Interviewer: The target is a bacterial dinitrogenase iron-molybdenum cofactor biosynthesis domain-containing protein: MKIAVPLFGDRVSPHFGASSRILVIEALEGRMIHRGILHTGRGDGWQLARHLAALEIDVLVCNGIQRKHKEWLRHRGIEVLDNRRGAAEDLVTAFIISGR

The starting binder is a nanobody, numbered sequentially rather than by an antibody scheme: QVQLQESGGGLVQPGGSLRLSCAASGRISDDEAMSWFRQAPGKEREFVATAFGGGGLLFYADSVQGRFTVSRDNAKNTVYLQMNSLKPEDTAVYYCAIGPAPPGLWRPEYWGQGTQVTVSS

Folding the sequences together gives this model.
Amino acid sequence: MKIAVPLFGDRVSPHFGASSRILVIEALEGRMIHRGILHTGRGDGWQLARHLAALEIDVLVCNGIQRKHKEWLRHRGIEVLDNRRGAAEDLVTAFIISGR
Amino acid sequence: QVQLQESGGGLVQPGGSLRLSCAASGRISDDEAMSWFRQAPGKEREFVATAFGGGGLLFYADSVQGRFTVSRDNAKNTVYLQMNSLKPEDTAVYYCAIGPAPPGLWRPEYWGQGTQVTVSS
């Protein structure tokens, strides 16, 4: 399972399309087995959404996201957990443990 | 069958810079990830950086973020790793690797022979 979190510093970015750094984590059987930072060019939410689809991301954890981007991602099988705040590491760890 | 040749390794002081190159023997498509991995003595091989999507998607391990830059010259079938602000913990054999993305992002199919980078005072 691949999880993506748009970053602002070490925290979840306030807005999906504003981030140029994305934490990407691969989890297997409740464990984080790979992690890294995706660097995207400065772009809009559509460019980021297309990148997430190309990387076959399963779950996006974010704060604010426009409905059009959220729906586009969901149509492609990407689960969107929006309205999340705080340290990105804490949010991913919580999700891997609980599925929420 | 693709062959990969790394170059540019060497001995450098902490804080220094090196640029690694990896030339592929055949054409590399935009669907393939060109990656750098490294292995320090007594440790498992670990991911360093990847250029995917013809070089438009750049992916880095946390430990090298902001210090290393991966780039890709598709006309030359070559991937580069610019390493700045080098630390002793960056000492390792650096491997070039290629695989179809996205499985190749973490699990490349073809590997180079490696080039030694040593960061020591």
């Amino acid at each position: 399972m691949k999880i993506a979190v748009p970053l602002f510093g070490d925290r979840v970015s306030p807005h999906f399309g504003a981030s140029s750094r994305i934490l990407v984590i691969e989890a297997l059987e409740g464990r984080m087995i790979h992690r890294g930072i995706l660097h995207t060019g400065r772009g809009d939410g559509w460019q980021l959404a297309r990148h997430l689809a190309a990387l076959e991301i399963d779950v996006l954890v974010c704060n604010g996201i426009q409905r059009k981007h959220k729906e586009w991602l969901r149509h492609r099988g990407i689960e969107v957990l929006d309205n999340r705040r705080g340290a990105a590491e804490d949010l991913v760890t919580a999700f891997i443990i609980s599925g929420r | 069958q693709v062959q990969l040749q790394e170059s540019g390794g060497g001995l450098v002081q902490p804080g220094g810079s090196l640029r690694l190159s990896c030339a592929a023997s055949g054409r590399i498509s935009d669907d393939e990830a060109m990656s750098w991995f490294r292995q320090a003595p007594g440790k498992e091989r670990e991911f360093v950086a990847t250029a995917f999507g013809g070089g438009g998607l750049l992916f880095y391990a946390d430990s090298v973020q902001g210090r290393f830059t991966v780039s890709r010259d598709n006309a030359k079938n070559t991937v580069y790793l610019q390493m700045n602000s080098l630390k002793p913990e960056d000492t390792a054999v650096y491997y070039c690797a290629i695989g179809p993305a996205p499985p190749g992002l973490w699990r490349p199919e073809y590997w180079g022979q490696g080039t030694q980078v040593t960061v020591s005072s």

Where do they meet?

Designer: At the target's strands carrying Lys2, Val24, Glu26 and His34 through His39, and the helix carrying His51, Ala54 and Leu55. The binder's CDR2 and nearby framework lie along target Ile37 to His39, while CDR3 reaches target Glu26, His34 and Leu55. All structures and effects here are computed predictions of the interface, not measurements.

Interviewer: True or false: the binder mutations Gly56Asp, Ala101Asn and Pro103Ala together weaken predicted binding.

Designer: False, it becomes stronger. None of the original residues makes steady contact. Afterwards, Asn101 in CDR3 grazes target Ala54 and Leu55, while Asp56 and Ala103 stay clear. Altered loop shape may matter, but no single mutation can be credited. This becomes the parent sequence.

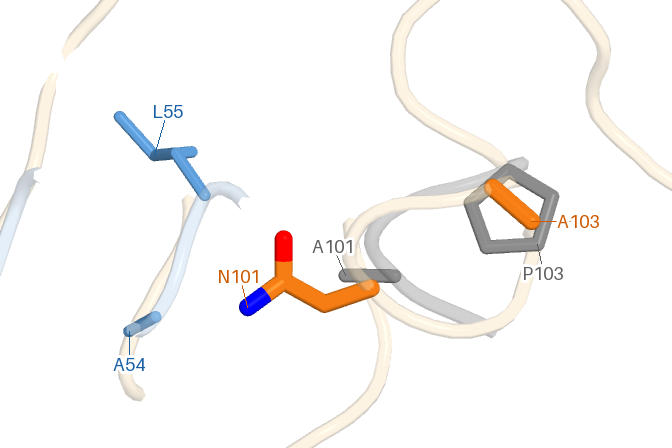
Ala101Asn and Pro103Ala near target Ala54 and Leu55, with old side chains gray, new ones orange and target residues blue. These views use one predicted model apiece and draw its polar contacts as dashes; only those that persist from model to model count as bonds in the text.

Interviewer: Is the effect of Phe52Leu, Pro102Ile and Trp106Val on predicted affinity positive, negative or null?

Designer: Strongly negative. In the parent sequence, Phe52 rests on target Leu55, Pro102 on Leu55 and Glu56, and Trp106 on Val24, Glu26, His34 and Arg35. The variant has no reliable pose, perhaps because branched side chains cannot reproduce the packing of those rings.

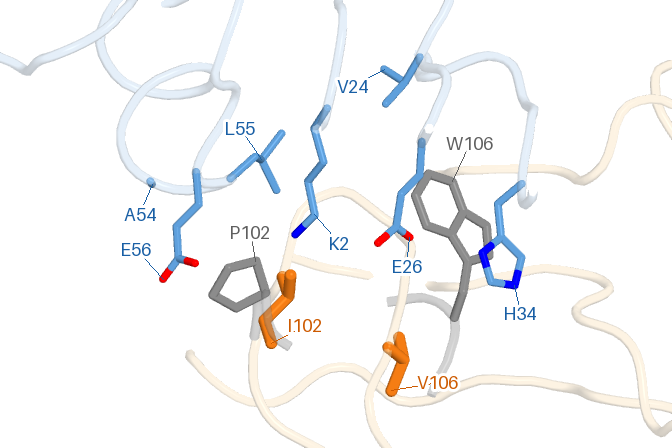
Trp106Val and Pro102Ile with target Val24, Glu26, His34, Leu55 and Glu56.

Interviewer: Phe52Trp, Leu57Asn and Phe59His would impair recognition of the target. True?

Designer: True, predicted recognition suffers badly, and the placement becomes uncertain. In CDR2, Leu57 normally meets target Leu38 and His51, and Phe59 covers Val24 and Gly36 through Leu38. Polar replacements probably suit this greasy patch poorly, though the extra bulk at 52 could also contribute.

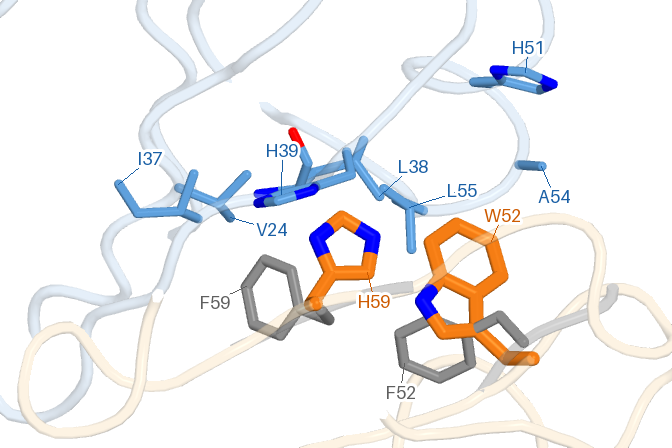
Phe59His and Phe52Trp, laid onto the parent's pose, with target Val24, Ile37, Leu38 and Leu55.

Interviewer: Explain what Trp106Thr alone does to binding.

Designer: It severely impairs predicted binding, leaving no trustworthy pose. Tryptophan's broad ring spans the target's strands from Val24 to Arg35. Threonine is much smaller, and this parent sequence apparently cannot spare that coverage.

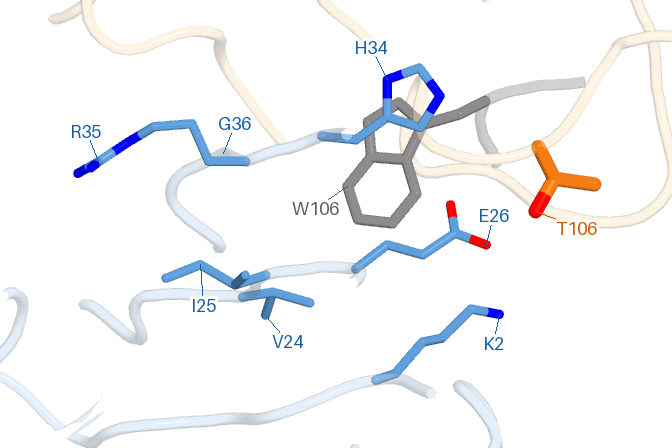
Trp106Thr, laid onto the parent's pose, with target Val24, Glu26, His34 and Arg35.

Interviewer: Do Leu57Tyr, Pro102Ile and Leu105Asp strengthen the binder's hold?

Designer: No, the modelled hold is far weaker, without a convincing pose. Leu57 and Pro102 both touch the target helix in the parent sequence, while Leu105 has no steady partner. Crowding at 57, a looser CDR3 or the new charge could each be responsible.

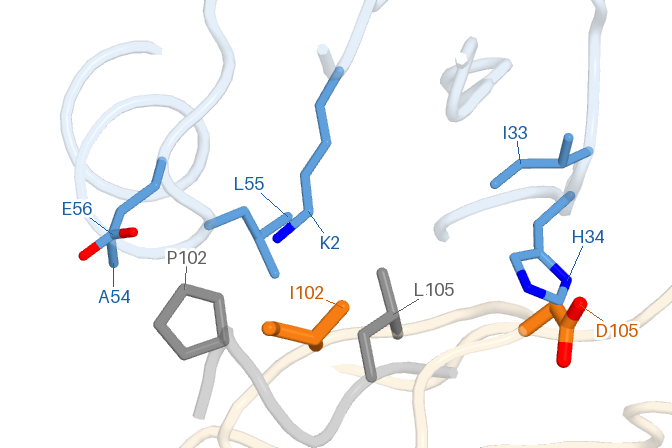
Pro102Ile and Leu105Asp, laid onto the parent's pose, with target Lys2, His34, Leu55 and Glu56.

Interviewer: True or false: Pro102Leu by itself makes a weaker binder.

Designer: True, it is predicted to be weaker. Leucine lies against target Ala54 and Leu55 instead of Leu55 and Glu56, and the binder shifts. Ala103 gains a backbone hydrogen bond to target Lys2, but Phe52 leaves target Leu55 and Trp106 leaves Arg35. Proline's rigid ring may help keep the binder seated.

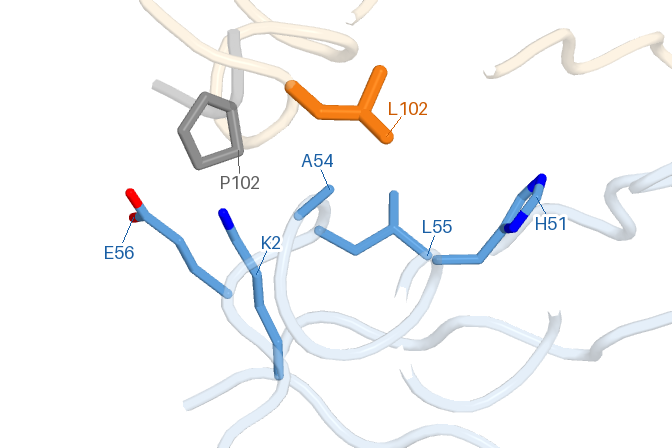
Pro102Leu with target Lys2, Ala54, Leu55 and Glu56.

Interviewer: Is the effect of Gly99Ser positive, negative or null?

Designer: Strongly positive for predicted affinity, although neither residue steadily touches the target. Phe52 gains target Leu38, Leu57 moves from Leu38 to Thr40, and Asp62 packs against Arg35. Meanwhile, Gln65 loses packing on target His39, and Pro102 on Leu55. Serine is less flexible than glycine, so it may steady the base of CDR3. This is the new parent sequence.

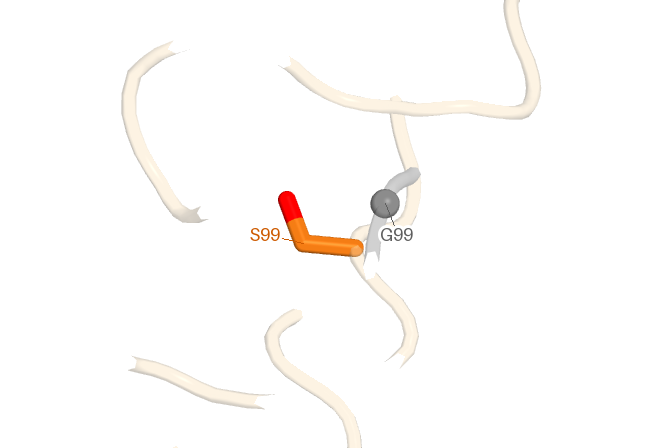
Gly99Ser, with no target residue close enough to be drawn.

Interviewer: Glu32Asp, Leu58Thr and Trp106Thr would impair recognition. True?

Designer: True, predicted recognition falls sharply, and no dependable pose emerges. Glu32 in CDR1 has no steady partner, and Leu58 bonds to target His39 through its backbone. Trp106, which now also reaches target Lys2, is the likeliest loss, though the mutations are not separated here.

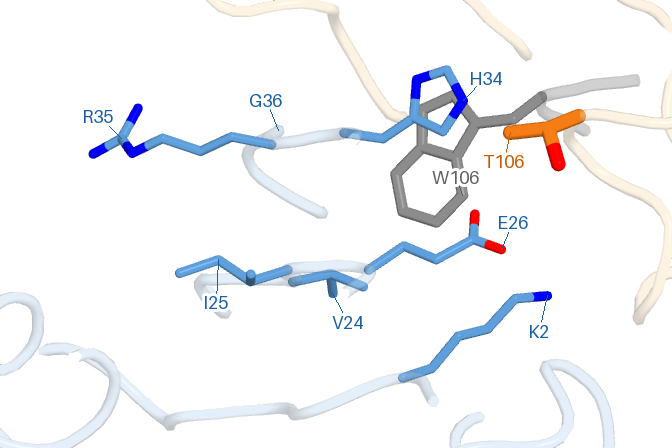
Trp106Thr with target Lys2, Val24, Glu26, His34 and Arg35.

Interviewer: Explain what Trp106Thr does alone, now that Ser99 is present.

Designer: It still greatly impairs predicted binding. Threonine keeps none of tryptophan's contacts, and neighboring Arg107 loses its salt bridge to target Glu26. The large ring may therefore also help position the loop around it.

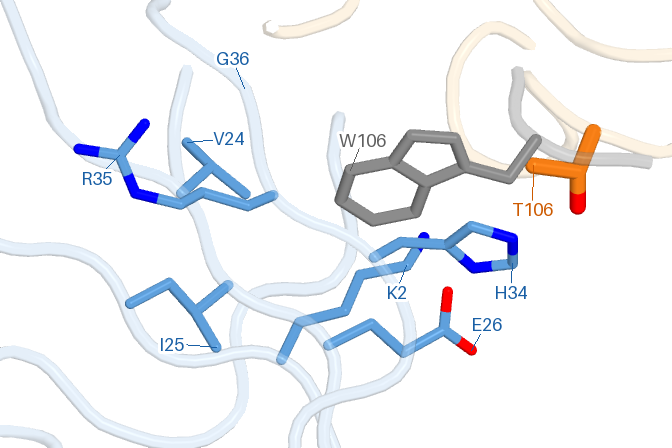
Trp106Thr beside target Lys2, Val24, Glu26, His34 and Arg35.

Interviewer: Does Pro100Arg strengthen the hold?

Designer: No, predicted binding stays roughly where it was. Neither side chain at this CDR3 position engages the target, so the new charge finds no partner there. Pro102 slips off target Ala54 at little apparent cost, and the parent sequence stands.

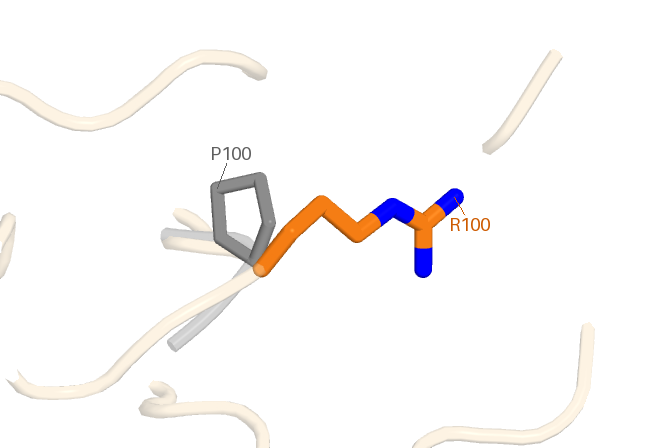
Pro100Arg, with no target residue near enough to be shown.

Interviewer: True or false: Phe52His makes a weaker binder.

Designer: True, much weaker in the prediction. Phenylalanine sits against target Leu38 and Leu55, whereas histidine only brushes Leu55. Leu57 trades target Thr40 for Leu38, and Phe59 gains Leu55 but leaves Gly36 and Ile37. A smaller, polar ring seems a poor match for these leucines, and the rearranged neighbors do not compensate.

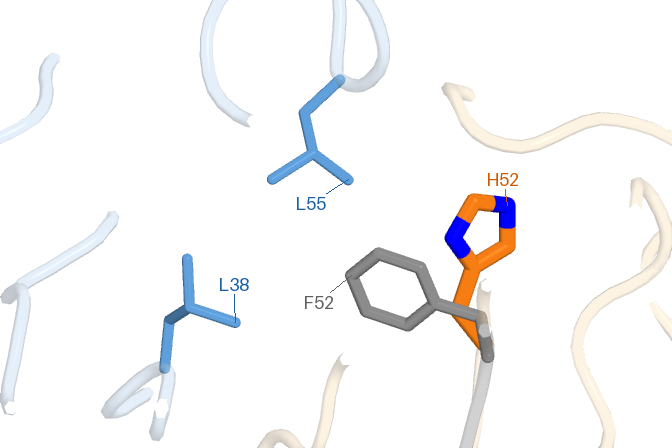
Phe52His with target Leu38 and Leu55.

Interviewer: Is the effect of Glu109Asp positive, negative or null?

Designer: Essentially null for predicted affinity. It shortens a CDR3 side chain while keeping its charge, and neither version has a lasting contact with the target. The mutation is not kept.

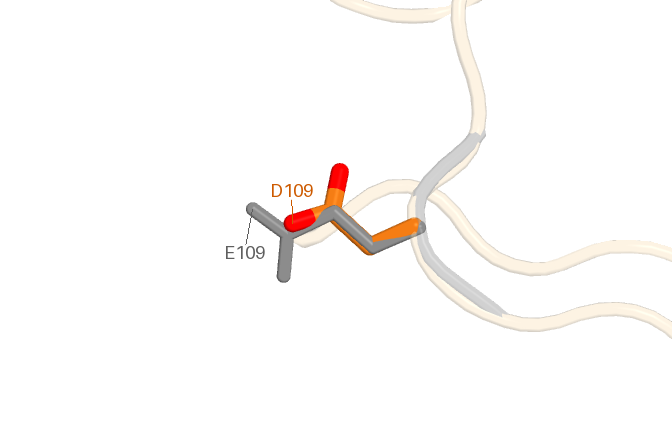
Glu109Asp, with no target residue within drawing range.

Interviewer: Trp106Ala would impair recognition. True?

Designer: True, the predicted loss is large and the pose is unresolved. A methyl group presumably cannot replace a ring that reaches from target Lys2 across Val24 and Glu26 to His34 and Arg35.

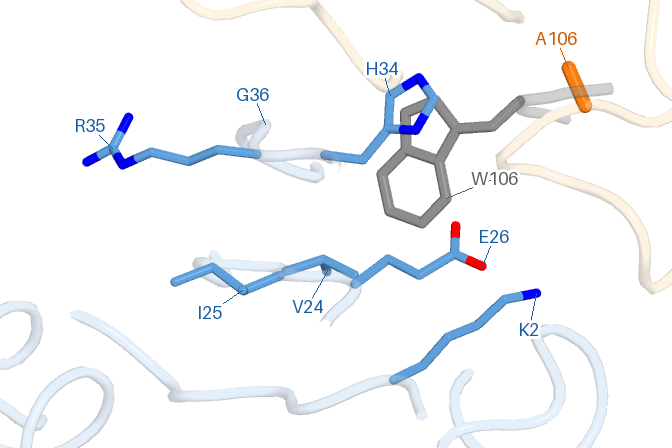
Trp106Ala with target Lys2, Val24, Glu26, His34 and Arg35.

Interviewer: Explain what Asp56Ile, Leu105Tyr and Trp106Thr do together.

Designer: They greatly impair predicted binding. Ile56 skims target His39, as aspartate does. Where Leu105 only grazes target Leu55, tyrosine packs against it and His34, and hydrogen bonds to His34. Framework Phe47 also gains target His34. But Thr106 retains only that histidine, and Pro102 loses target Ala54. Gathering around His34 apparently does not replace tryptophan's wider coverage.

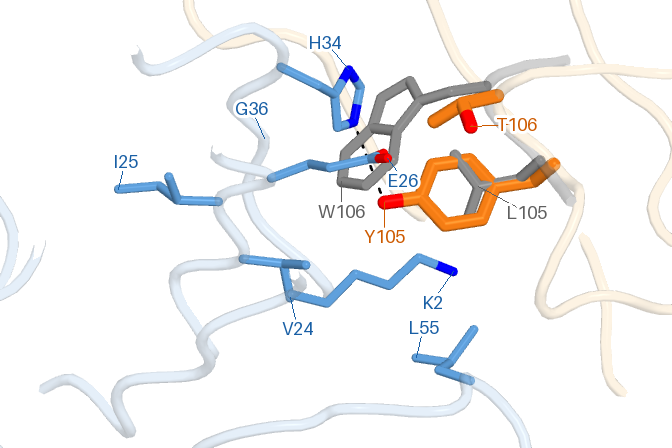
Trp106Thr and Leu105Tyr with target Val24, Glu26, His34 and Leu55.

Interviewer: Do Gly55Pro, Leu58Thr and Trp106Thr strengthen the hold?

Designer: Yes, they strengthen predicted binding, and this becomes the parent sequence. Pro55 lightly touches target His51, where glycine has no steady contact. Thr58 preserves the backbone bond to target His39, and Thr106 touches only Glu26. Phe47 gains target His34, while Pro102 exchanges Ala54 for Leu55 and takes over the backbone bond to Lys2 from Ala103. Asp62 loses its packing on target Arg35.

Both threonines also appear in the much poorer variant with Glu32Asp, so stiffening of CDR2 by Pro55 is a plausible explanation. No variant isolates it, however, and the contacts do not fully explain why tryptophan is now dispensable.

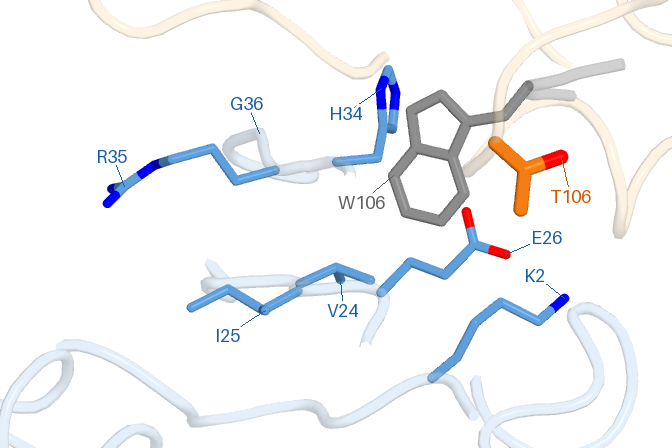
Trp106Thr among target Lys2, Val24, Glu26, His34 and Arg35.

Interviewer: True or false: Asp56Gly, Asn101Gln and Thr106Asn make a weaker binder.

Designer: True, it is predicted to be far weaker, with no settled pose. Asp56 and Asn101 only graze target His39 and Leu55, respectively, and Thr106 rests on Glu26. Such modest contacts hardly explain the drop, so altered loop shape may be involved.

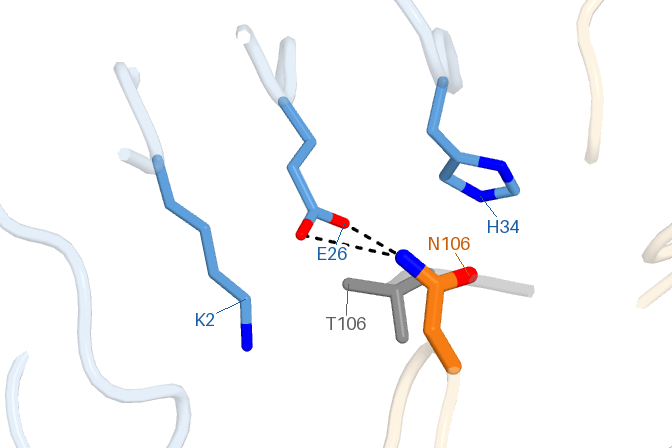
Thr106Asn with target Lys2, Glu26 and His34.

Interviewer: Is the effect of Phe52Leu, Leu57Glu and Thr106His positive, negative or null?

Designer: Strongly negative for predicted affinity, and the binder cannot be placed reliably. Phe52 covers target Leu38 and Leu55, and Leu57 meets Thr40, His51 and Leu55. Shrinking one and charging the other probably spoils this hydrophobic cluster, though histidine beside target Glu26 may share the blame.

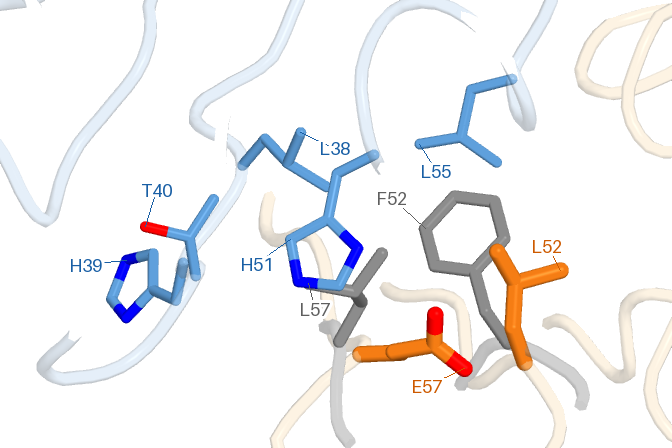
Leu57Glu and Phe52Leu, laid onto the parent's pose, with target Leu38, Thr40, His51 and Leu55.

Interviewer: Which design comes out best?

Designer: The one carrying Gly55Pro, Gly56Asp, Leu58Thr, Gly99Ser, Ala101Asn, Pro103Ala and Trp106Thr, with a confidently modelled interface and far better predicted binding than the start: QVQLQESGGGLVQPGGSLRLSCAASGRISDDEAMSWFRQAPGKEREFVATAFGGPDLTFYADSVQGRFTVSRDNAKNTVYLQMNSLKPEDTAVYYCAISPNPAGLTRPEYWGQGTQVTVSS

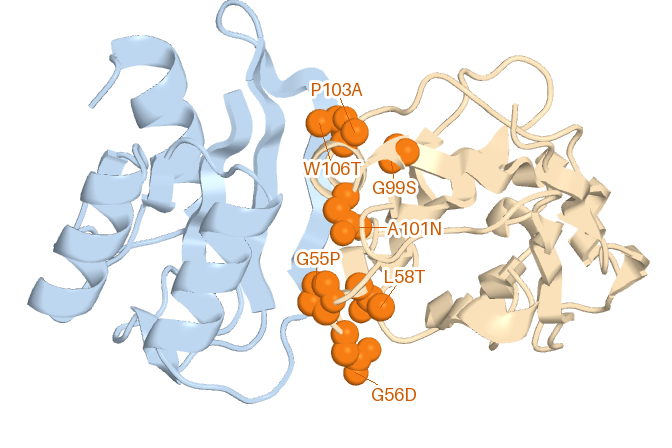
The whole final complex, target pale blue and binder pale orange, with side chains that differ from the start as orange spheres.

Interviewer: What does this target want from a binder?

Designer: The predictions favor hydrophobic Phe52, Leu57 and Phe59 over the patch around target Leu38 and Leu55, although only 52 is varied alone. Beside them, binder positions 58 and 60 make backbone hydrogen bonds with target His39 and Ile37, and the bond at 58 survives with either leucine or threonine. Acidic Asp62 pairs with target Arg35, polar Gln65 bonds to His39, and aromatic Phe47 covers His34.

In CDR3, the predictions favor serine over glycine at 99 and proline at 102, with Leu105 lying against target Lys2, Val24 and Leu55. Position 106 depends on context: it favors tryptophan, with threonine succeeding only alongside Pro55 and Thr58. The predictions argue against putting polar or charged side chains into the CDR2 cluster, replacing Pro102, or shrinking Trp106 on its own.